# Design review: an antibody Fv against a bacterial ribosome-associated protein

The target is a bacterial ribosome-associated protein.

Target sequence: MPPRSPIPQPVIVRAVPIELCQFLKFGGLTGTGGEAKQVISQGLVTLNGTVETQKRKKLLAGDQVTYDGKTLVVALA

Starting design: VH: EVQLVQSGAEVKKPGESLKISCKGSGYLITYSYFGWVRQMPGKGLEWMGMIFLYNGETRYSPSFQGQVTISADKSITTAYLQWSSLKASDTAMYYCARLLWQNNAIGVEPWGQGTLVTVSS VL: DIVMTQTPLSSPVTLGQPASISCRSSQSLLDSFGNNELSWLQQRPGQPPRLLIYKASTRASGVPDRFSGSGAGTDFTLKISRVEAEDVGVYYCMQTLDFPFTFGGGTKVEIK

Computed backbone of the complex, before any changes:
Amino acid sequence: MPPRSPIPQPVIVRAVPIELCQFLKFGGLTGTGGEAKQVISQGLVTLNGTVETQKRKKLLAGDQVTYDGKTLVVALA
Amino acid sequence: EVQLVQSGAEVKKPGESLKISCKGSGYLITYSYFGWVRQMPGKGLEWMGMIFLYNGETRYSPSFQGQVTISADKSITTAYLQWSSLKASDTAMYYCARLLWQNNAIGVEPWGQGTLVTVSS
Amino acid sequence: DIVMTQTPLSSPVTLGQPASISCRSSQSLLDSFGNNELSWLQQRPGQPPRLLIYKASTRASGVPDRFSGSGAGTDFTLKISRVEAEDVGVYYCMQTLDFPFTFGGGTKVEIK
């Protein structure tokens, strides 16, 4: 049985670029910025389908971030 | 306030093509998912599929995959539902609706007013 | 697909009396954020559906407080504390946990 694909949830930010760790916390994928940095460094986060380990990777509108089976998409106000 | 306005009622014959529309307006509408829902006469609701207006990503419910085409034109904030060859069994009311996340949970609102499609010989 | 089973099929109610509608899902609707992805919709005669409740118990904007939702996991209830004439219509539960989204079969509320 194939895994079900998550529906990317738009998360509205006031400006881009936004750092990956900030976005994980802001979007609710992690409870703290420290948790965000930890899961990124462990290789548990993908950016646009590719594992990303740079905690402060800069994101632009439309970028998709996946962690723990949940996908968020950067929505610029 | 976000609003969805659908194209008008259609009367068609089997084998004809049809494209109906759902135009959205309001705050950040281009970052919305538009869903299409079928209601056959006297029946309940069926989710057909949806499209993310921002990038055009589509998903189809399995029973509708290959039966319709969902598309969008982001520049006019409009989603479409299209048949290449209508059947009498396509006679139904078709609604569009938007997905809204609040506190990481989905609410499906607003709904369009509906487009009645009648397909008869 | 998640199957949604809704009872009763029809709920004739005396004006001013309560109504209660049940919805059961074939699997838990609890997501990883701790939300039950269950909505209740109202469809008045000749009108499009209208969101009443999402997250099992949160009223959508503009929905009167006589409508309440409860439940978790697989068992959910919509209650109308005092049915008014404008409440006539068909009520659907709907899950948004997993694609494709699915609806219950509907419950017709009518004044007897």

All structures and binding outcomes here are computed predictions, with no measurements behind them.

## VH CDR3 and the VL CDR1 contact

Step 1 combines VH Q102E, VH G107A and VL F33L (numbered sequentially along each chain). Neither original VH residue holds a steady contact, while VL Phe33 rests against target Lys70. Against the target, this variant is predicted to perform better than the starting design, and it becomes the current lead. VL Leu33 keeps the Lys70 contact, and both VH positions remain unengaged. Elsewhere, VH Tyr31 gains target Ile12, and VH Tyr54 trades target Gly62 for Ala75 and the Leu76 backbone. That adjustment may help, but no single mutation can be credited.

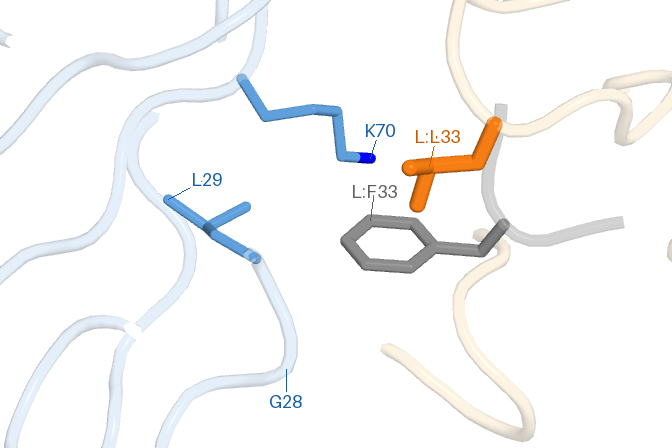
VL F33L near target Gly28, Leu29 and Lys70, with the old side chain gray, the new one orange and the target blue. The close-ups each come from a single predicted structure, whose polar contacts are dashed; some don't hold up in repeat predictions, and the text doesn't count them.

## The VH aromatic residues

Step 2 makes VH Y31L, Y33W and W101Y. VH Tyr31 contacts target Ile12, Ala75 and Leu76, while VH Tyr33 and Trp101 together cover target Ile7 to Pro10. The thing to know about this combination is that it greatly weakens the predicted interaction. No reliable pose emerges, so the damage cannot be traced to one mutation.

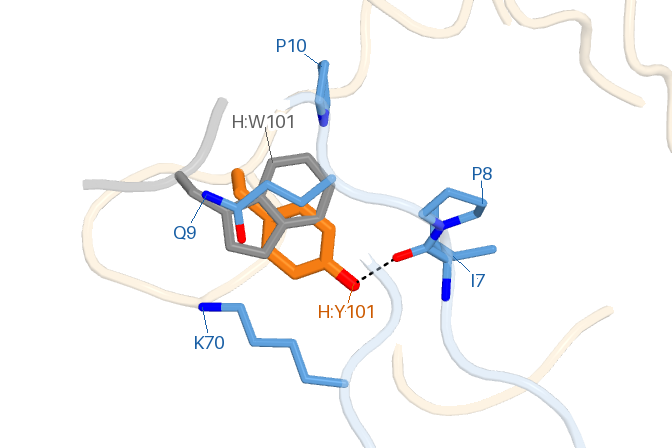
VH W101Y beside target Ile7 to Pro10 and Lys70.

Step 3, VH F52L, replaces a ring lying against target Pro10 and Val73. What it does to modelled binding, relative to the current lead, is reduce it sharply. The variant cannot be placed with confidence. Leucine is still hydrophobic, so the ring's size or flat face probably matters.

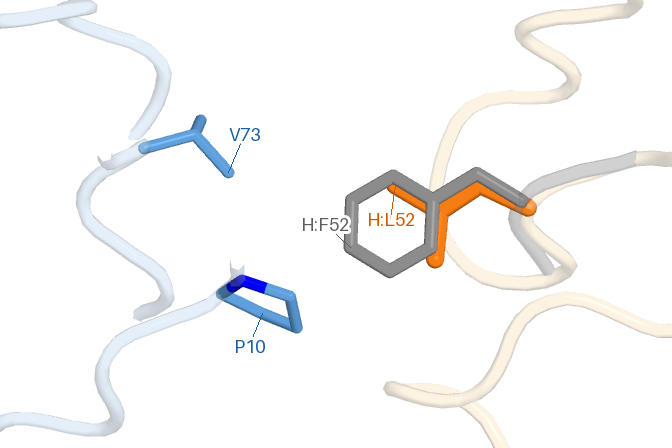
VH F52L beside target Pro10 and Val73.

Step 4, VH Y54E, changes a tyrosine that touches target Ala75 and hydrogen-bonds to the Leu76 backbone. The variant is predicted to perform far worse than the current lead. There is no dependable structure to inspect, but a carboxylate plausibly suits this largely nonpolar patch poorly.

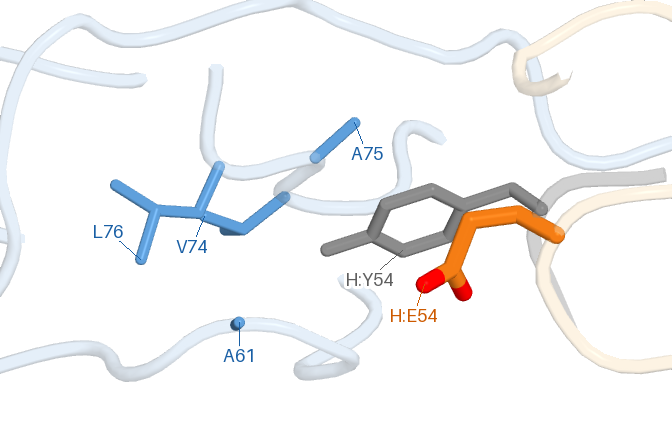
VH Y54E near target Ala61 and Val74 to Leu76.

## Around the interface rim

Step 5, VH L100N, alters a CDR3 residue with no stable target contact. The thing to know about L100N is that it strengthens the computed interaction, so it joins the current lead. VH Asn100 makes no steady contact either. However, VH Tyr33 gains target Pro10, and VH Asn104 hydrogen-bonds to target Gln9 and the Gly27 backbone, while VH Trp101 gives up its bond to Gln9. The benefit looks indirect, perhaps arising from the loop's shape.

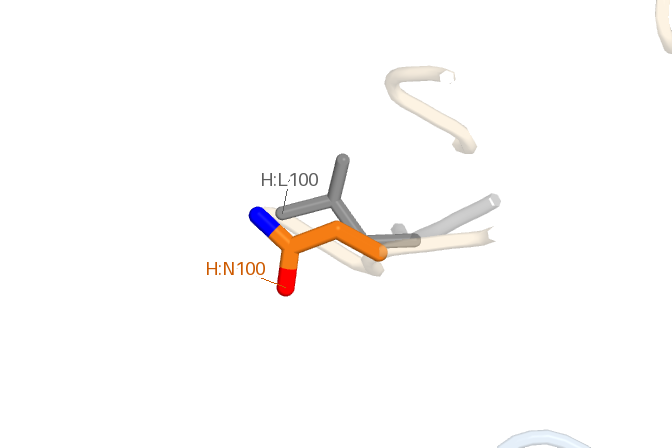
VH L100N, with no target residue close enough to draw.

Step 6, VL E37K, reverses the charge of a residue that just grazes target Lys70. What this does to predicted binding is reduce it severely. VL Lys37 finds no lasting partner, VH Tyr33 and Phe52 both lose target Pro10, and VH Tyr54 settles against target Ala61 and Gly62. Repulsion from Lys70 is a likely cause, since charges act beyond touching distance.

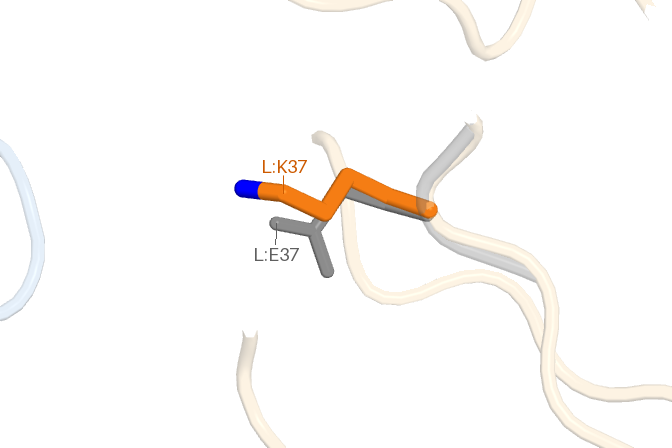
VL E37K, with no target residue near enough to show.

Step 7, VH R59K, replaces an arginine that hydrogen-bonds to the backbone of target Ser5 and Pro6 and leans on Ile7. In the prediction, the variant performs on par with the current lead, which stays unchanged. The lysine merely brushes Ser5, suggesting that those bonds add little net stability.

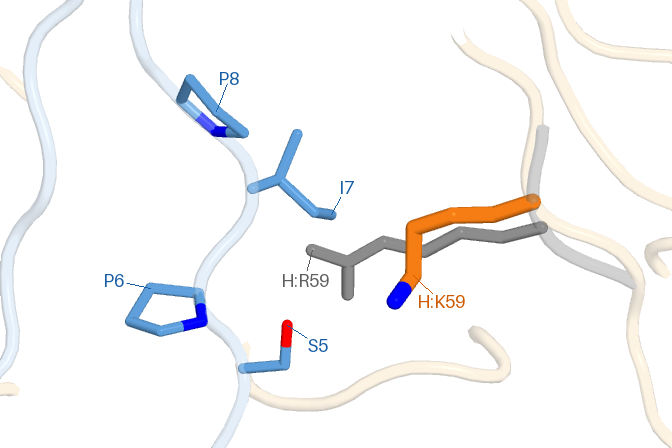
VH R59K alongside target Ser5 to Pro8.

## The target's Ile7 to Pro10 segment

Step 8 is VH Y33N. The tyrosine covers target Ile7, Pro8 and Pro10 and hydrogen-bonds to the Pro8 backbone. The thing to know here is that the mutation greatly weakens the modelled interaction. Asparagine keeps the hydrogen bond but loses the packing, and VH Phe52 and Trp101 shed contacts too. The ring's surface therefore seems to be the important part.

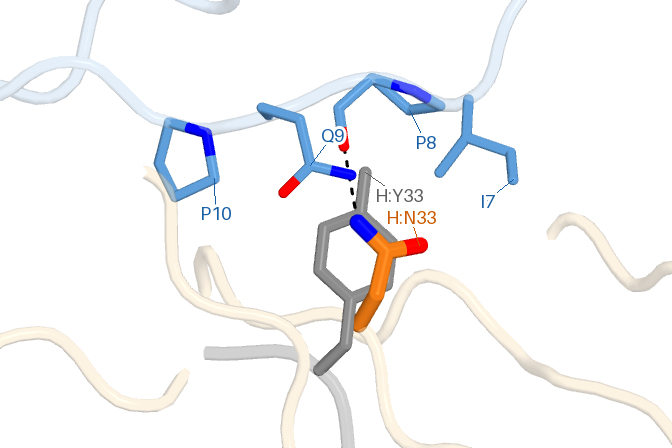
VH Y33N beside target Ile7 to Pro10.

Step 9, VH W101N, exchanges the indole spanning target Ile7 to Pro10 for an amide. Its effect on predicted binding is a large reduction. VH Asn101 touches Ile7 and bonds to its backbone, but the pose shifts and VH Tyr31 and Tyr33 lose their hydrogen bonds to the target backbone. A small side chain apparently cannot support the whole segment.

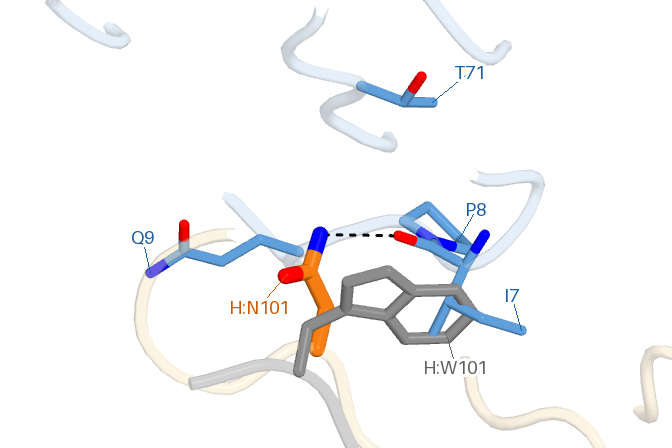
VH W101N near target Ile7, Pro8, Gln9 and Thr71.

## The Lys70 and Ala75 flanks

Step 10, VL S32L, changes a serine hydrogen-bonded to the backbone of target Asp68. Against the target, the variant is expected to perform worse than the current lead. Leucine touches target Gly69 instead, while VL Asp31 and VH Asn104 lose contacts with target Lys70. The hydroxyl probably helps align this polar region.

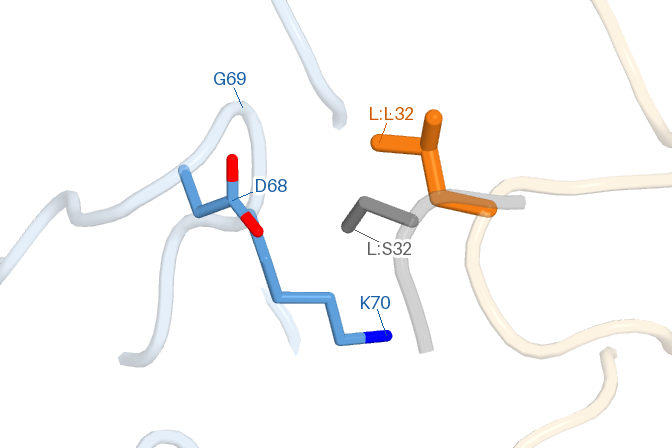
VL S32L beside target Asp68, Gly69 and Lys70.

Step 11 combines VH Y54V, VL L33D and VL F101L. In the current lead, VH Tyr54 only skims target Ala61 and Gly62, VL Leu33 meets target Lys70, and VL Phe101 meets target Ile7. The thing to know about this trio is that it markedly weakens the predicted interaction. VL Asp33 forms a salt bridge with Lys70, but VH Val54 has no steady contact and VL Leu101 scarcely reaches Ile7. Lost packing may outweigh the new charge pair, though the effects cannot be separated.

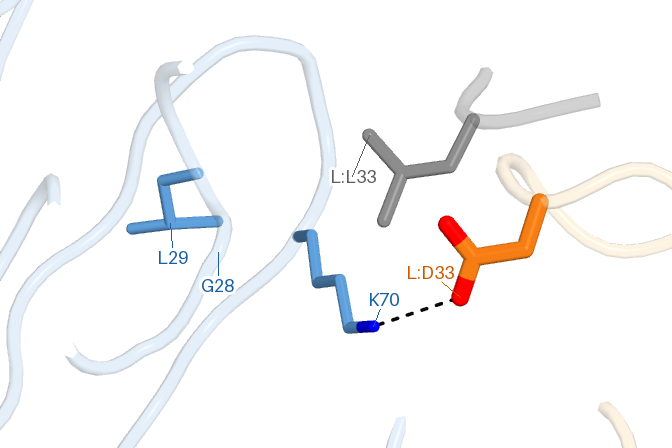
VL L33D near target Gly28, Leu29 and Lys70.

Step 12, VH Y31V, replaces a tyrosine that sits on target Ala75 and hydrogen-bonds to the Leu76 backbone. What it does to computed binding is improve it, and the mutation is carried forward. Valine exchanges those contacts for packing against target Ile12. A compact hydrophobic group may fit more easily here, although the contacts alone do not explain the gain.

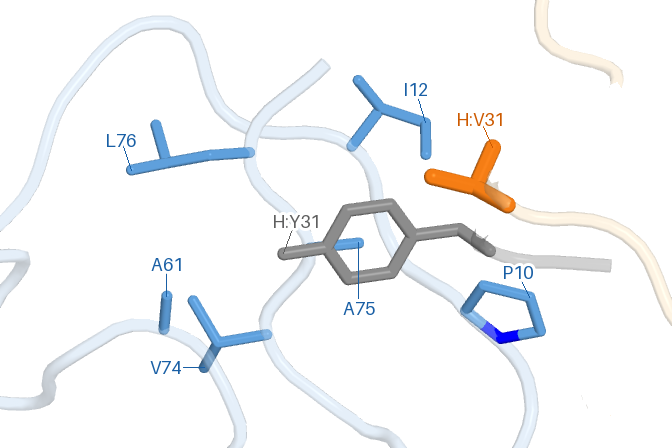
VH Y31V among target Pro10, Ile12, Ala75 and Leu76.

## VH CDR3 and the surrounding loops

Step 13 is VH N104S. The asparagine hydrogen-bonds to target Gln9 and the Gly27 backbone, and its own backbone bonds to target Lys70. The variant is predicted to perform worse than the current lead. Serine retains only a glancing contact with Lys70, while VH Trp101 picks up a bond to Gln9. Serine is probably too short to bridge the same partners.

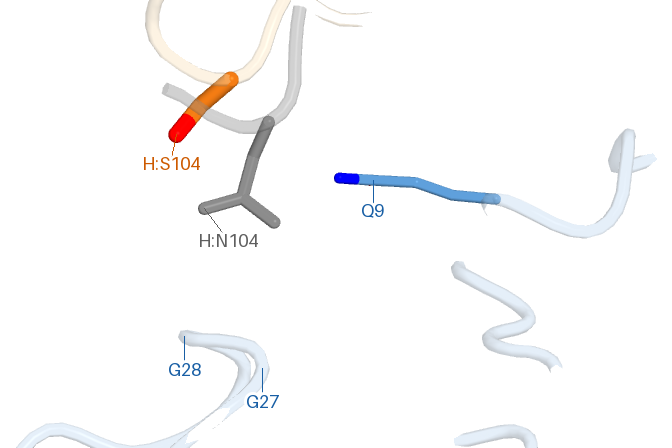
VH N104S near target Gln9, Gly27 and Gly28.

Step 14, VH W101P, changes the tryptophan resting on target Ile7, Gln9 and Pro10. The thing to know about W101P is that it drastically weakens the modelled interaction. No trustworthy pose results. As with asparagine, losing the broad ring is a likely cause, and proline may also distort the loop.

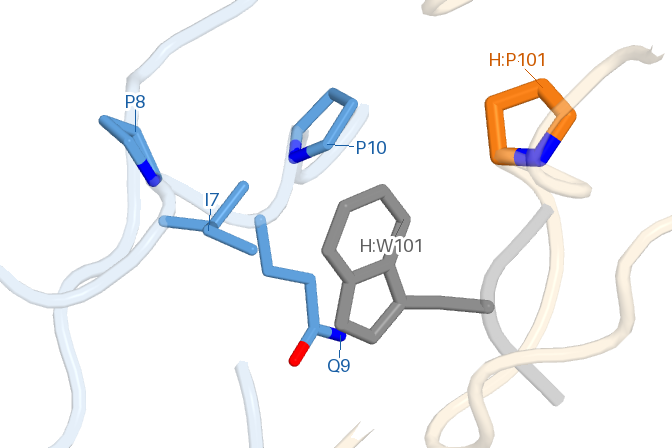
VH W101P beside target Ile7 to Pro10.

Step 15 combines VH Y54F, VH W101V and VL L33M. On the target, the original residues respectively contact Ala75 and the Leu76 backbone; Ile7, Gln9 and Pro10; and Lys70. What the combination does to predicted binding is reduce it steeply, leaving no credible pose. Earlier steps make the tryptophan's loss the main suspect, but it is not isolated here.

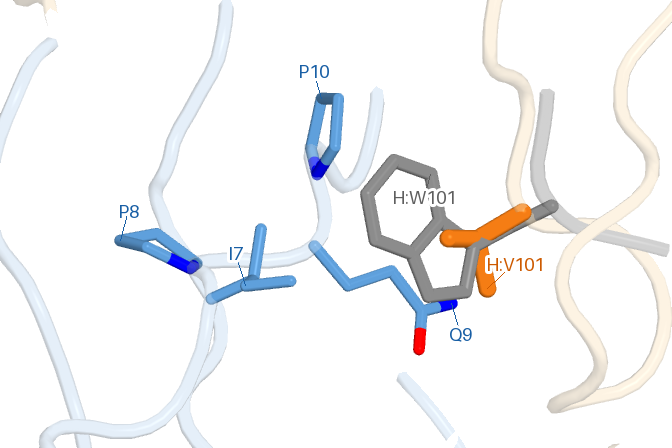
VH W101V beside target Ile7 to Pro10.

Step 16 combines VH Y54F, VH N104T and VL P100D. VH Tyr54 engages target Ala75 and Leu76, VH Asn104 bonds to target Gln9, Gly27 and Lys70, and VL Pro100 has no steady contact. This variant is predicted to perform far worse than the current lead. VH Phe54 lies against target Ala61, Ala75 and Leu76 without the hydrogen bond, VH Thr104 keeps only its backbone bond to Lys70, and VL Asp100 remains unengaged. The missing hydrogen bonds may contribute, as may loosening VL CDR3 by removing its proline.

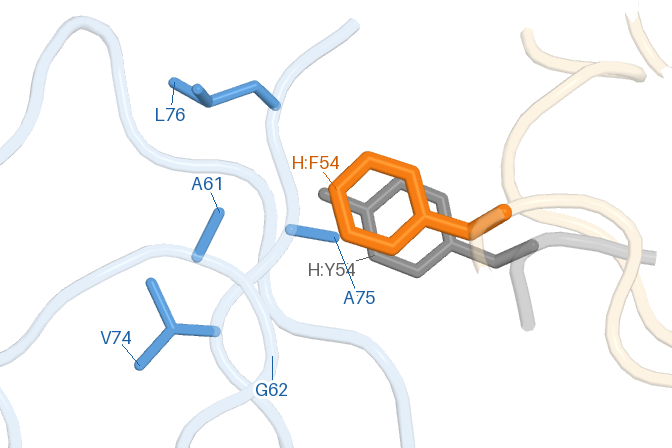
VH Y54F near target Ala61, Gly62 and Val74 to Leu76.

## The whole interface

The best design is the lead from step 12, carrying VH Y31V, L100N, Q102E and G107A with VL F33L. It is predicted to bind far better than the start, through a confidently modelled interface.

Final design: VH: EVQLVQSGAEVKKPGESLKISCKGSGYLITVSYFGWVRQMPGKGLEWMGMIFLYNGETRYSPSFQGQVTISADKSITTAYLQWSSLKASDTAMYYCARLNWENNAIAVEPWGQGTLVTVSS VL: DIVMTQTPLSSPVTLGQPASISCRSSQSLLDSLGNNELSWLQQRPGQPPRLLIYKASTRASGVPDRFSGSGAGTDFTLKISRVEAEDVGVYYCMQTLDFPFTFGGGTKVEIK

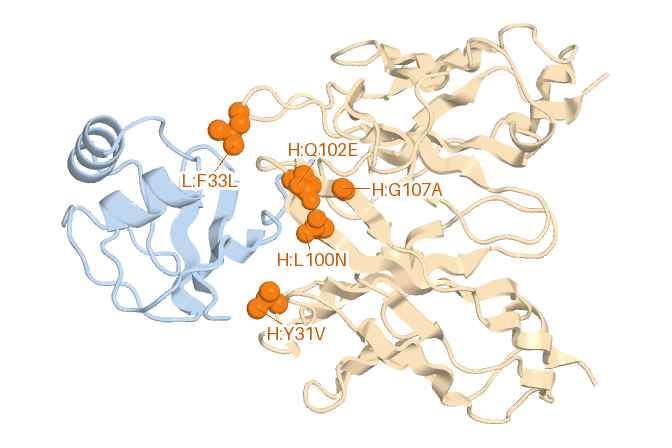
The final complex, with the target pale blue, the binder pale orange and side chains that differ from the start as orange spheres.

The predictions favor broad aromatic side chains over target Ile7 to Pro10, supplied by VH Tyr33, Phe52 and Trp101. Nearby, they favor a compact valine at VH 31 against target Ile12 and tyrosine at VH 54 by target Ala75 and Leu76.

The preferred polar contacts come from VH Asn104, bridging target Gln9 and Gly27, and VL Ser32, bonding to target Asp68. Target Lys70 appears to want acidic neighbors, and it forms salt bridges with VL Asp31 and Glu37 in the final model. VH 59 accepts arginine or lysine, while VH 100 does better with asparagine than leucine despite lacking steady contact.

The changes to avoid, on these predictions, are shrinking the three central aromatics, placing glutamate at VH 54, putting positive charge at VL 37, and giving up the hydrogen bonds at VH 104 or VL 32.